# Fitting a minibinder to a DUF2577 protein

How can a small helical protein cover exposed hydrophobic side chains while satisfying the polar groups around them? That is the problem posed by this site on the DUF2577 domain-containing protein of Chengkuizengella marina, where strands bearing valine, isoleucine, methionine and tyrosine lie beside charged residues and loops.

Target sequence: MKNIDKLAQMFKERENQDYIGVTIGNVISTSPLRISYGQSVILESRHLVISKTFFNSHAEKGDKVMMMPDNKLKKWYVIDTVVSM

Starting binder, 65 residues: SSEEMRKELKEIVKKLKNFLKELAEKEGEEISAEGMIEFVRENFPNFMKSLEKYFTPEEIEKLFS

Predicted starting complex, target first:
């Protein structure tokens, strides 16, 4: 596990207080794309801004992604996938 | 440790730079280091607070250069 991925997972699991301003999401479907975070939040494609890197990654159900919400919590920017063990 | 956090934040910035450049390219634009910093300050204030906790303004400019 890369250091950045471990750090992000640690903050999500321990604090989940937006400590560093990064949210780890879980891909729960890909057609259509849906990503969950926390206990009950499900983000659908209309809530997401994805990168070419993520689009080309061919993400699968169960993958983890690094996200940042905008300050109005209307869009979630999917920055990259996160390797988990 | 403070050194570990700086290292992790640098790696996050690398990913974020790539993301922001791709986002700008989608709009047919190029984005400067200054543009990226202003975008992050405006849209991701909690992440900017984290950067400012561990890096000086000069160091932040270098991170996005």
């Amino acid at each position: 596990m890369k250091n950045i991925d471990k750090l992000a997972q640690m903050f999500k699991e321990r604090e989940n207080q937006d400590y560093i301003g990064v949210t780890i999401g879980n891909v729960i479907s890909t057609s259509p794309l849906r990503i969950s975070y926390g206990q009950s939040v499900i983000l659908e494609s209309r809530h997401l801004v994805i990168s070419k890197t993520f689009f080309n990654s061919h993400a699968e159900k169960g993958d983890k992604v690094m996200m940042m919400p905008d300050n109005k919590l209307k869009k979630w920017y999917v920055i990259d996938t996160v390797v988990s063990m | 440790s403070s050194e570990e956090m700086r290292k992790e934040l640098k790696e996050i910035v690398k990913k974020l730079k790539n993301f922001l450049k791709e986002l700008a390219e989608k709009e047919g634009e190029e984005i400067s280091a200054e543009g990226m910093i202003e975008f992050v300050r405006e849209n991701f204030p909690n992440f900017m607070k984290s950067l400012e906790k561990y890096f000086t303004p000069e160091e932040i400019e270098k991170l996005f250069s």

Initially, binder Ile12, Leu16, Phe19, Phe44 and Phe47 cover target Val22, Met66, Met68, Tyr77 and Ile79, while polar contacts reach target Lys52, Asn71 and Asp80, among others.

All structures and effects on binding come from a model that predicts and assesses interfaces; none is measured. Each candidate is made from, and compared with, the best design so far. Residues belong to the binder unless marked as the target's.

## Candidate 1

What does p.Pro45Asn/p.Asn46His do in helix 3?

Result: The modelled interface improves, and both replacements are kept. Pro45 rests against target Asn71, whereas Asn45 makes a backbone hydrogen bond to it. Asn46 only grazes the target, whereas His46 packs against target Tyr19. Either change could be responsible.

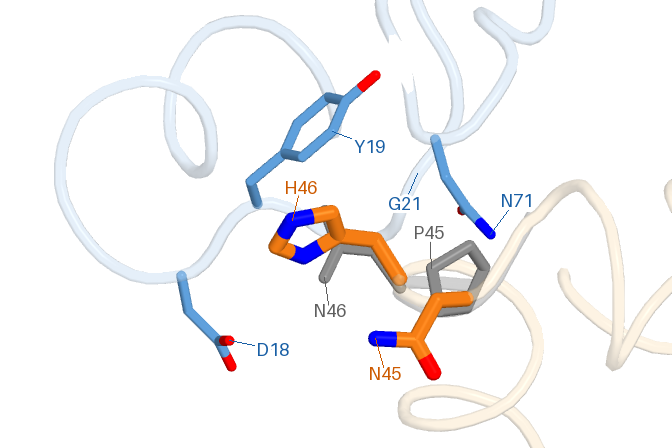
The p.Pro45Asn/p.Asn46His replacements, old side chains gray and new ones orange, with target Asp18, Tyr19, Gly21 and Asn71 in blue. These views use one predicted model apiece and draw its polar contacts as dashes; some don't hold up in repeat predictions, and the text doesn't count them.

## Candidate 2

How does p.Phe47Trp, also in helix 3, fare?

Result: It ranks far lower. Phe47 lies against target Val22 and Met68; with tryptophan, the model cannot place the binder reliably. The larger ring may fit this patch poorly.

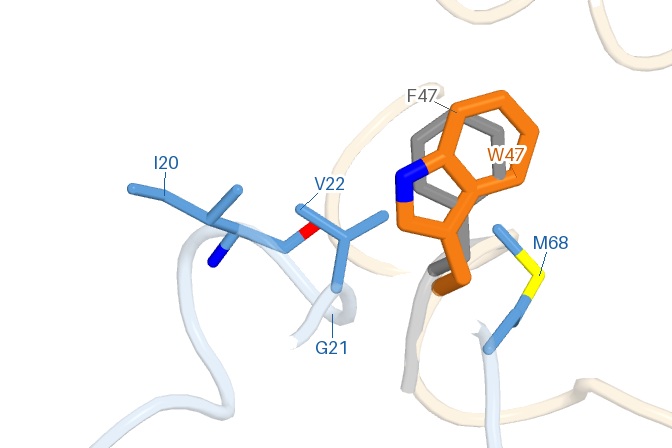
The p.Phe47Trp replacement with target Ile20, Gly21, Val22 and Met68.

## Candidate 3

What follows from p.Asn18Asp in helix 1?

Result: Computed binding goes up sharply, and Asp18 is carried forward. Neither residue contacts the target steadily, so the effect is probably indirect. Phe19 gains packing against target Val49 and Ile50, Lys15 moves from target Met66 to Ile79, and Glu22 loses its hydrogen bonds to target Thr53.

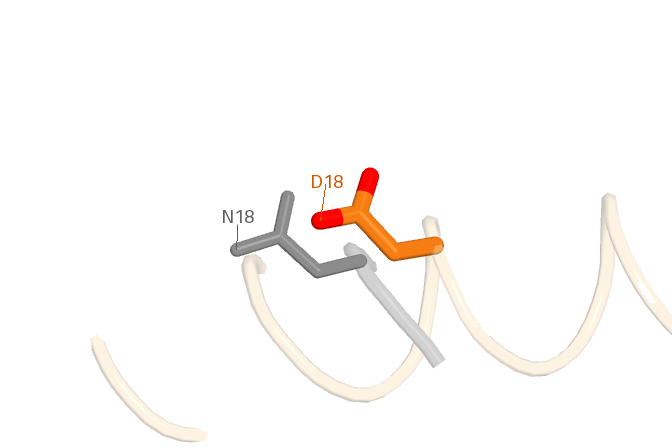
The p.Asn18Asp replacement, with no target residue near enough to draw.

## Candidate 4

What happens with p.Glu22Met/p.Phe44Leu, in helix 1 and the loop before helix 3?

Result: The candidate is far less likely to bind, by the model. Glu22 hydrogen-bonds to the backbone of target Lys52, and Phe44 touches target Met68, Pro69, Asp70 and Tyr77. Without the carboxylate and the ring, no dependable arrangement emerges, and their effects cannot be separated here.

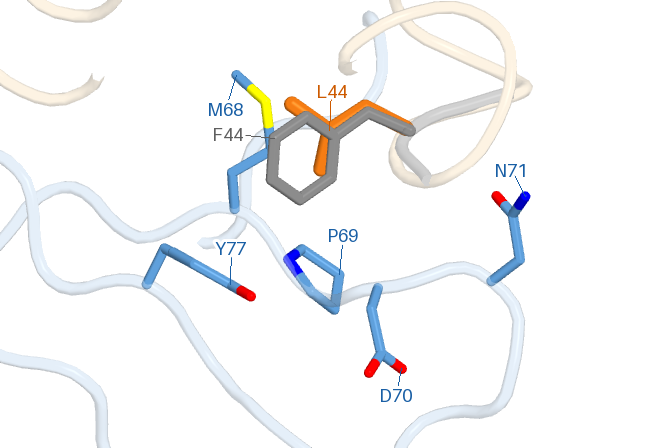
The p.Phe44Leu replacement, overlaid on the earlier pose, with target Met68 through Asn71 and Tyr77.

## Candidate 5

How does helix 3 respond to p.Asn45Pro/p.Ser50Glu?

Result: The modelled interface deteriorates severely. Asn45 and Ser50 hydrogen-bond to target Asn71 and Ile20 respectively, but the variant's placement is uncertain. Proline already occupies position 45 in the starting complex, which casts suspicion on glutamate without isolating it.

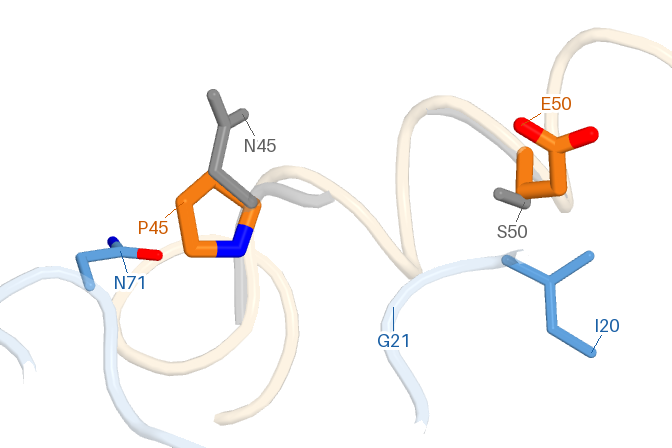
The p.Asn45Pro/p.Ser50Glu replacements, overlaid on the earlier pose, with target Ile20, Gly21 and Asn71.

## Candidate 6

What does p.Glu42Phe do in helix 2?

Result: Computed binding goes down steeply. The backbone hydrogen bond to target Asn71 survives, while elsewhere Met5 leaves target Tyr19. These contacts do not explain so large a drop.

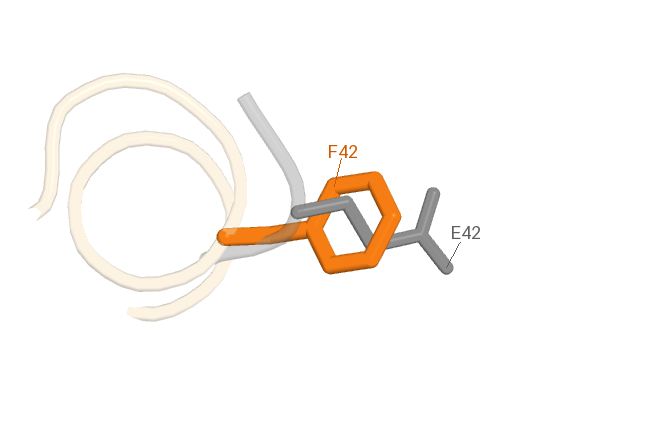
The p.Glu42Phe replacement, with no target residue close enough to show.

## Candidate 7

Where does p.Lys15Ser, in helix 1, rank?

Result: It ranks much lower. Lysine packs against target Ile79 and forms a salt bridge with target Asp80; serine only hydrogen-bonds to that aspartate. Both reach and positive charge probably matter.

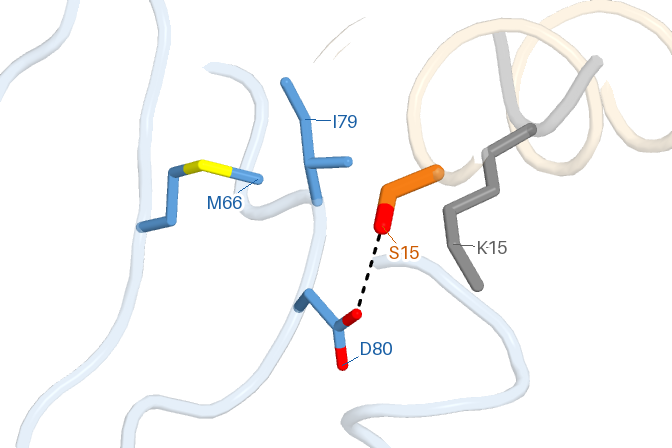
The p.Lys15Ser replacement with target Met66, Ile79 and Asp80.

## Candidate 8

What comes of p.Phe44Leu/p.Asn45Lys, where the loop enters helix 3?

Result: The pair is predicted to destabilize the complex greatly. It alters both the ring beside target Met68 and Tyr77 and a residue bonded to target Asn71. The new pose is too uncertain to reveal which contacts suffer.

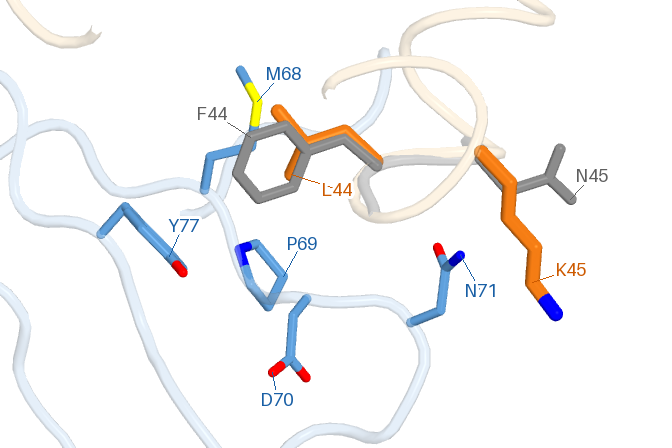
The p.Phe44Leu/p.Asn45Lys replacements, overlaid on the earlier pose, with target Met68 through Asn71 and Tyr77.

## Candidate 9

How does p.Leu16Phe/p.Phe47Trp, in helices 1 and 3, fare?

Result: It ranks lower. Phe16 keeps leucine's contact with target Met68 and adds target Tyr77 and Ile79, while Phe44 gains a backbone hydrogen bond to target Asn71. Trp47 retains target Met68 but loses target Val22. A poorly fitting tryptophan would agree with candidate 2, though Phe16 is untested alone.

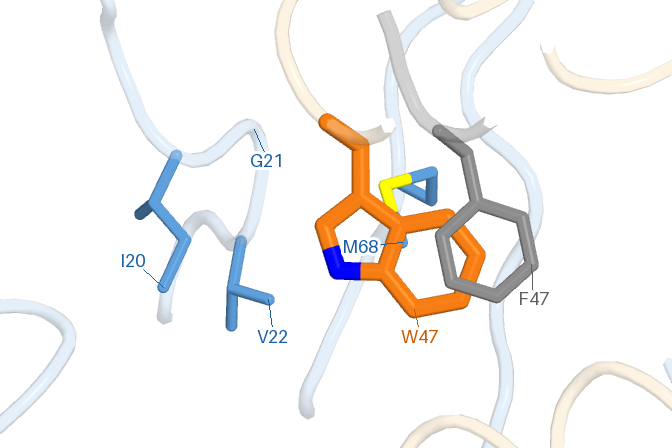
The p.Phe47Trp replacement beside target Ile20, Gly21, Val22 and Met68.

## Candidate 10

What is the effect of p.Glu22Gln in helix 1?

Result: Computed binding goes down. Glutamine keeps the hydrogen bond to the backbone of target Lys52 and adds bonds to target Thr53, but no longer packs against the lysine. Lys15 also leaves target Ile79. The added bonds may not repay losing a negative charge near lysine.

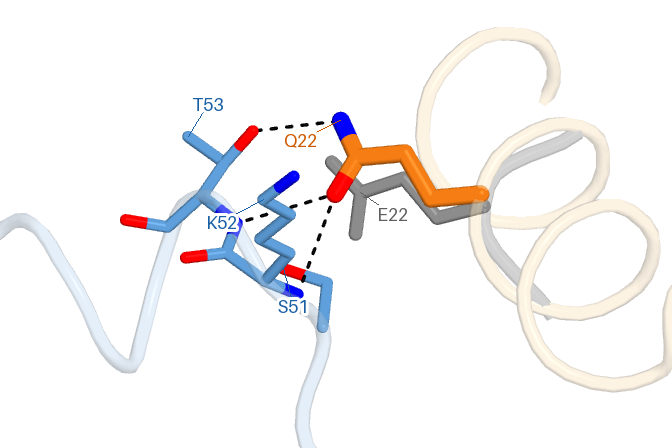
The p.Glu22Gln replacement, old binder overlaid on the new pose, with target Ser51, Lys52 and Thr53.

## Candidate 11

What happens with p.Asn43Val at the end of helix 2?

Result: The modelled interface deteriorates markedly. Valine preserves backbone bonding with target Asn71 and adds packing against target Asp70 and Tyr77. However, Ile12 loses target Met66, and Lys15 trades target Ile79 for Met66. The branched side chain may gain locally while unsettling helix 1.

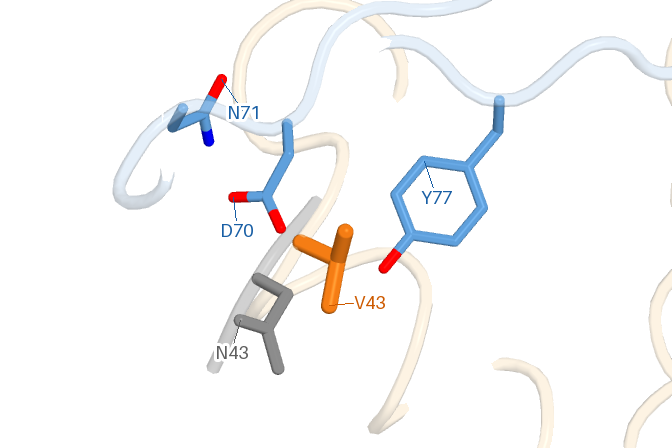
The p.Asn43Val replacement with target Asp70, Asn71 and Tyr77.

## Candidate 12

What does p.Phe19Val/p.Ser50Leu do in helices 1 and 3?

Result: By the model, binding becomes far less likely, and no reliable pose emerges. Phe19 spans target Val49 to Ser51 and Tyr77 to Ile79, probably beyond valine's reach. Leucine lacks serine's hydroxyl for bonding to target Ile20. Either loss could matter.

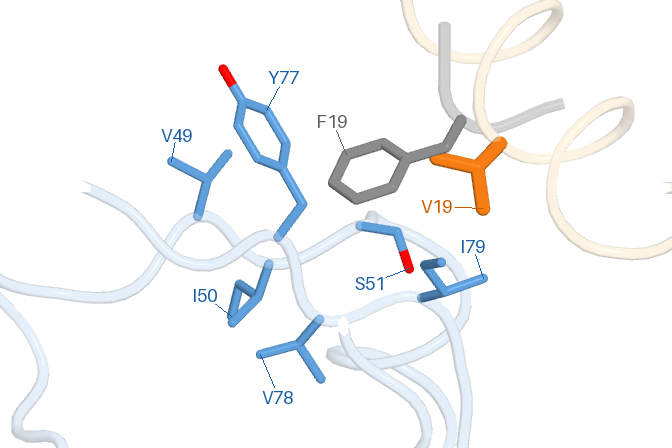
The p.Phe19Val replacement with target Val49 through Ser51 and Tyr77 through Ile79.

## Candidate 13

How does p.Ser50Met, in helix 3, compare?

Result: It ranks far lower. Methionine still touches target Ile20 but loses the hydrogen bond to its backbone, and Ile12 and Lys15 change contacts. Together with the glutamate and leucine candidates, this suggests a preference for a small hydrogen-bond donor.

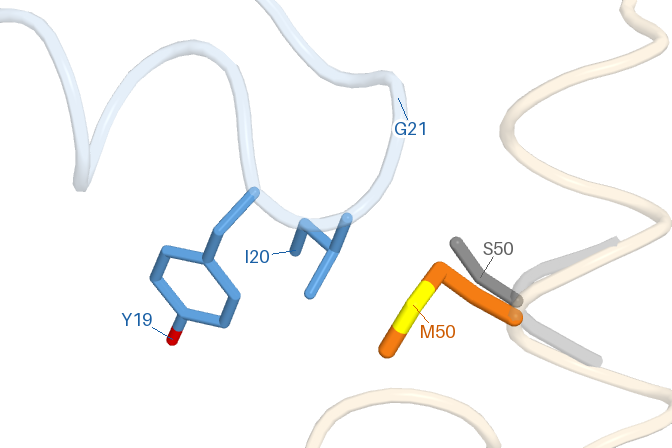
The p.Ser50Met replacement with target Tyr19, Ile20 and Gly21.

## Candidate 14

What follows from p.Glu22Asp in helix 1?

Result: Computed binding falls sharply. Aspartate keeps the charge and the contacts with target Lys52, but Met5 loses target Tyr19 and Lys15 loses target Ile79. Reaching the same partner with a shorter side chain may displace the helix.

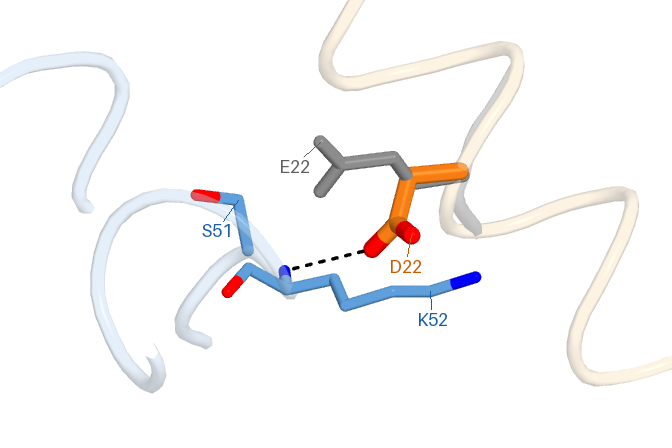
The p.Glu22Asp replacement, old binder overlaid on the new pose, with target Ser51 and Lys52.

## Candidate 15

What comes of p.Met48Phe in helix 3?

Result: It is predicted to stabilize the complex and joins the best design so far. Neither side chain touches the target consistently, so contacts offer no explanation; better packing within the binder is one possibility. Met5 loses target Tyr19 here too, suggesting that contact is dispensable.

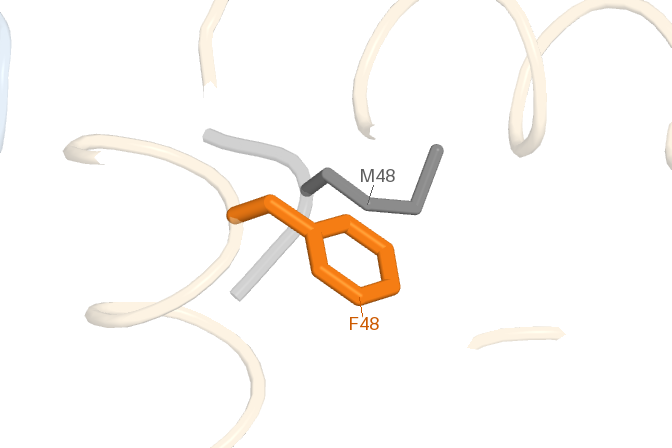
The p.Met48Phe replacement, with no target residue within drawing range.

## Candidate 16

Where does p.Leu23Met, in helix 1, rank?

Result: It ranks lower. Both residues lie against target Tyr77, leaving the difference unexplained. Flexible methionine may cost more to hold in place.

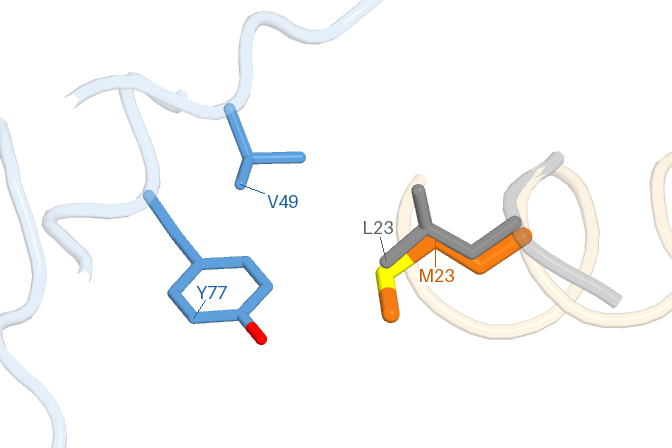
The p.Leu23Met replacement with target Val49 and Tyr77.

## Candidate 17

What does p.Glu25Tyr do further along helix 1?

Result: The modelled interface deteriorates greatly. Glu25 only brushes target Lys52, and tyrosine makes no lasting target contact. Glu25 forms a salt bridge with that lysine in the starting design, so their attraction may still count at a distance.

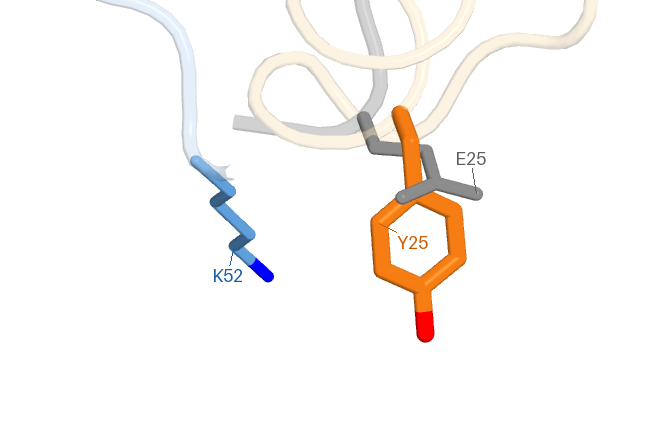
The p.Glu25Tyr replacement with target Lys52.

## Candidate 18

How does p.His46Phe, in helix 3, fare?

Result: Computed binding is essentially unchanged, and His46 stays. Both rings pack against target Tyr19, suggesting that a flat surface matters more here than histidine's polarity.

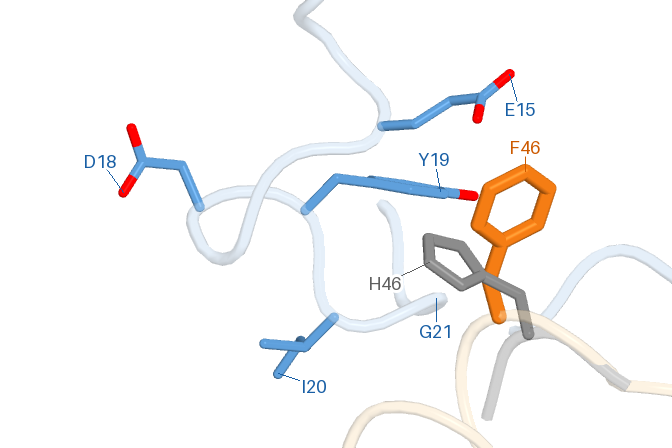
The p.His46Phe replacement with target Glu15 and Asp18 through Gly21.

## Candidate 19

What does the loop replacement p.Phe44Leu do alone?

Result: It is predicted to destabilize the complex severely. Leucine retains target Met68 and Tyr77 but loses target Pro69 and Asp70. The binder shifts, separating Lys15 from target Ile79 and Phe19 from target Ile50. The ring appears to anchor the pose, and its removal could account for candidates 4 and 8.

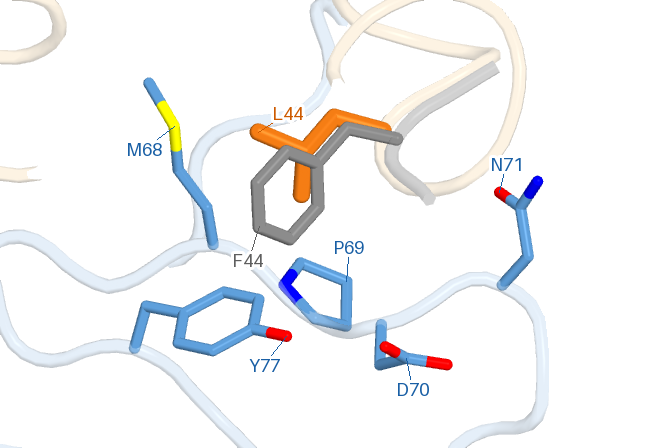
The p.Phe44Leu replacement with target Met68 through Asn71 and Tyr77.

## The final design

Candidate 15 is the overall best. It carries p.Asn18Asp/p.Pro45Asn/p.Asn46His/p.Met48Phe and ranks far higher than the start, with a confidently predicted interface.

Final sequence: SSEEMRKELKEIVKKLKDFLKELAEKEGEEISAEGMIEFVRENFNHFFKSLEKYFTPEEIEKLFS

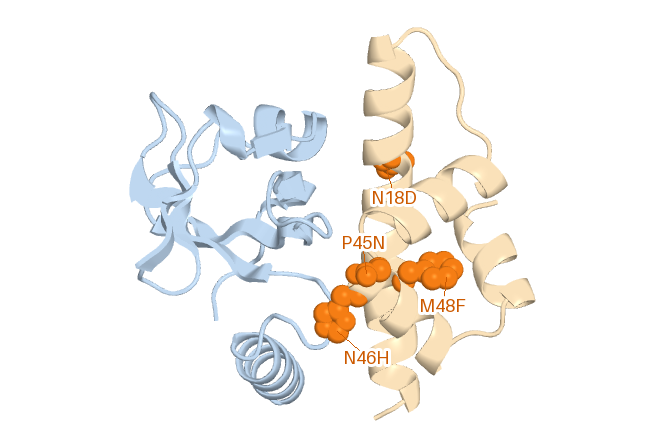
The final complex, target pale blue and binder pale orange, with side chains that differ from the start as orange spheres.

## What this target wants

The predictions favor a hydrophobic centre with phenylalanine at 19, 44 and 47, supported by Ile12, Leu16 and Leu23, covering target Val22, Val49, Met66, Met68, Tyr77 and Ile79.

Around it, they favor a long, positive Lys15 for target Asp80, glutamates at 22 and 25 near target Lys52, and a small, polar Ser50 for the backbone of target Ile20. Glu42, Asn43 and Asn45 hold target Asn71 through backbone hydrogen bonds, while histidine or phenylalanine at 46 suits target Tyr19. Asp18 and Phe48 raise computed binding without steady target contact, so positions outside the interface deserve attention too.

The predictions argue against shrinking Lys15 or Phe44, enlarging Phe47 or Ser50, shortening or neutralizing Glu22, and introducing Met23, Tyr25, Phe42 or Val43. Extra local contacts are no guarantee of a higher rank, so judge each replacement across the whole modelled interface.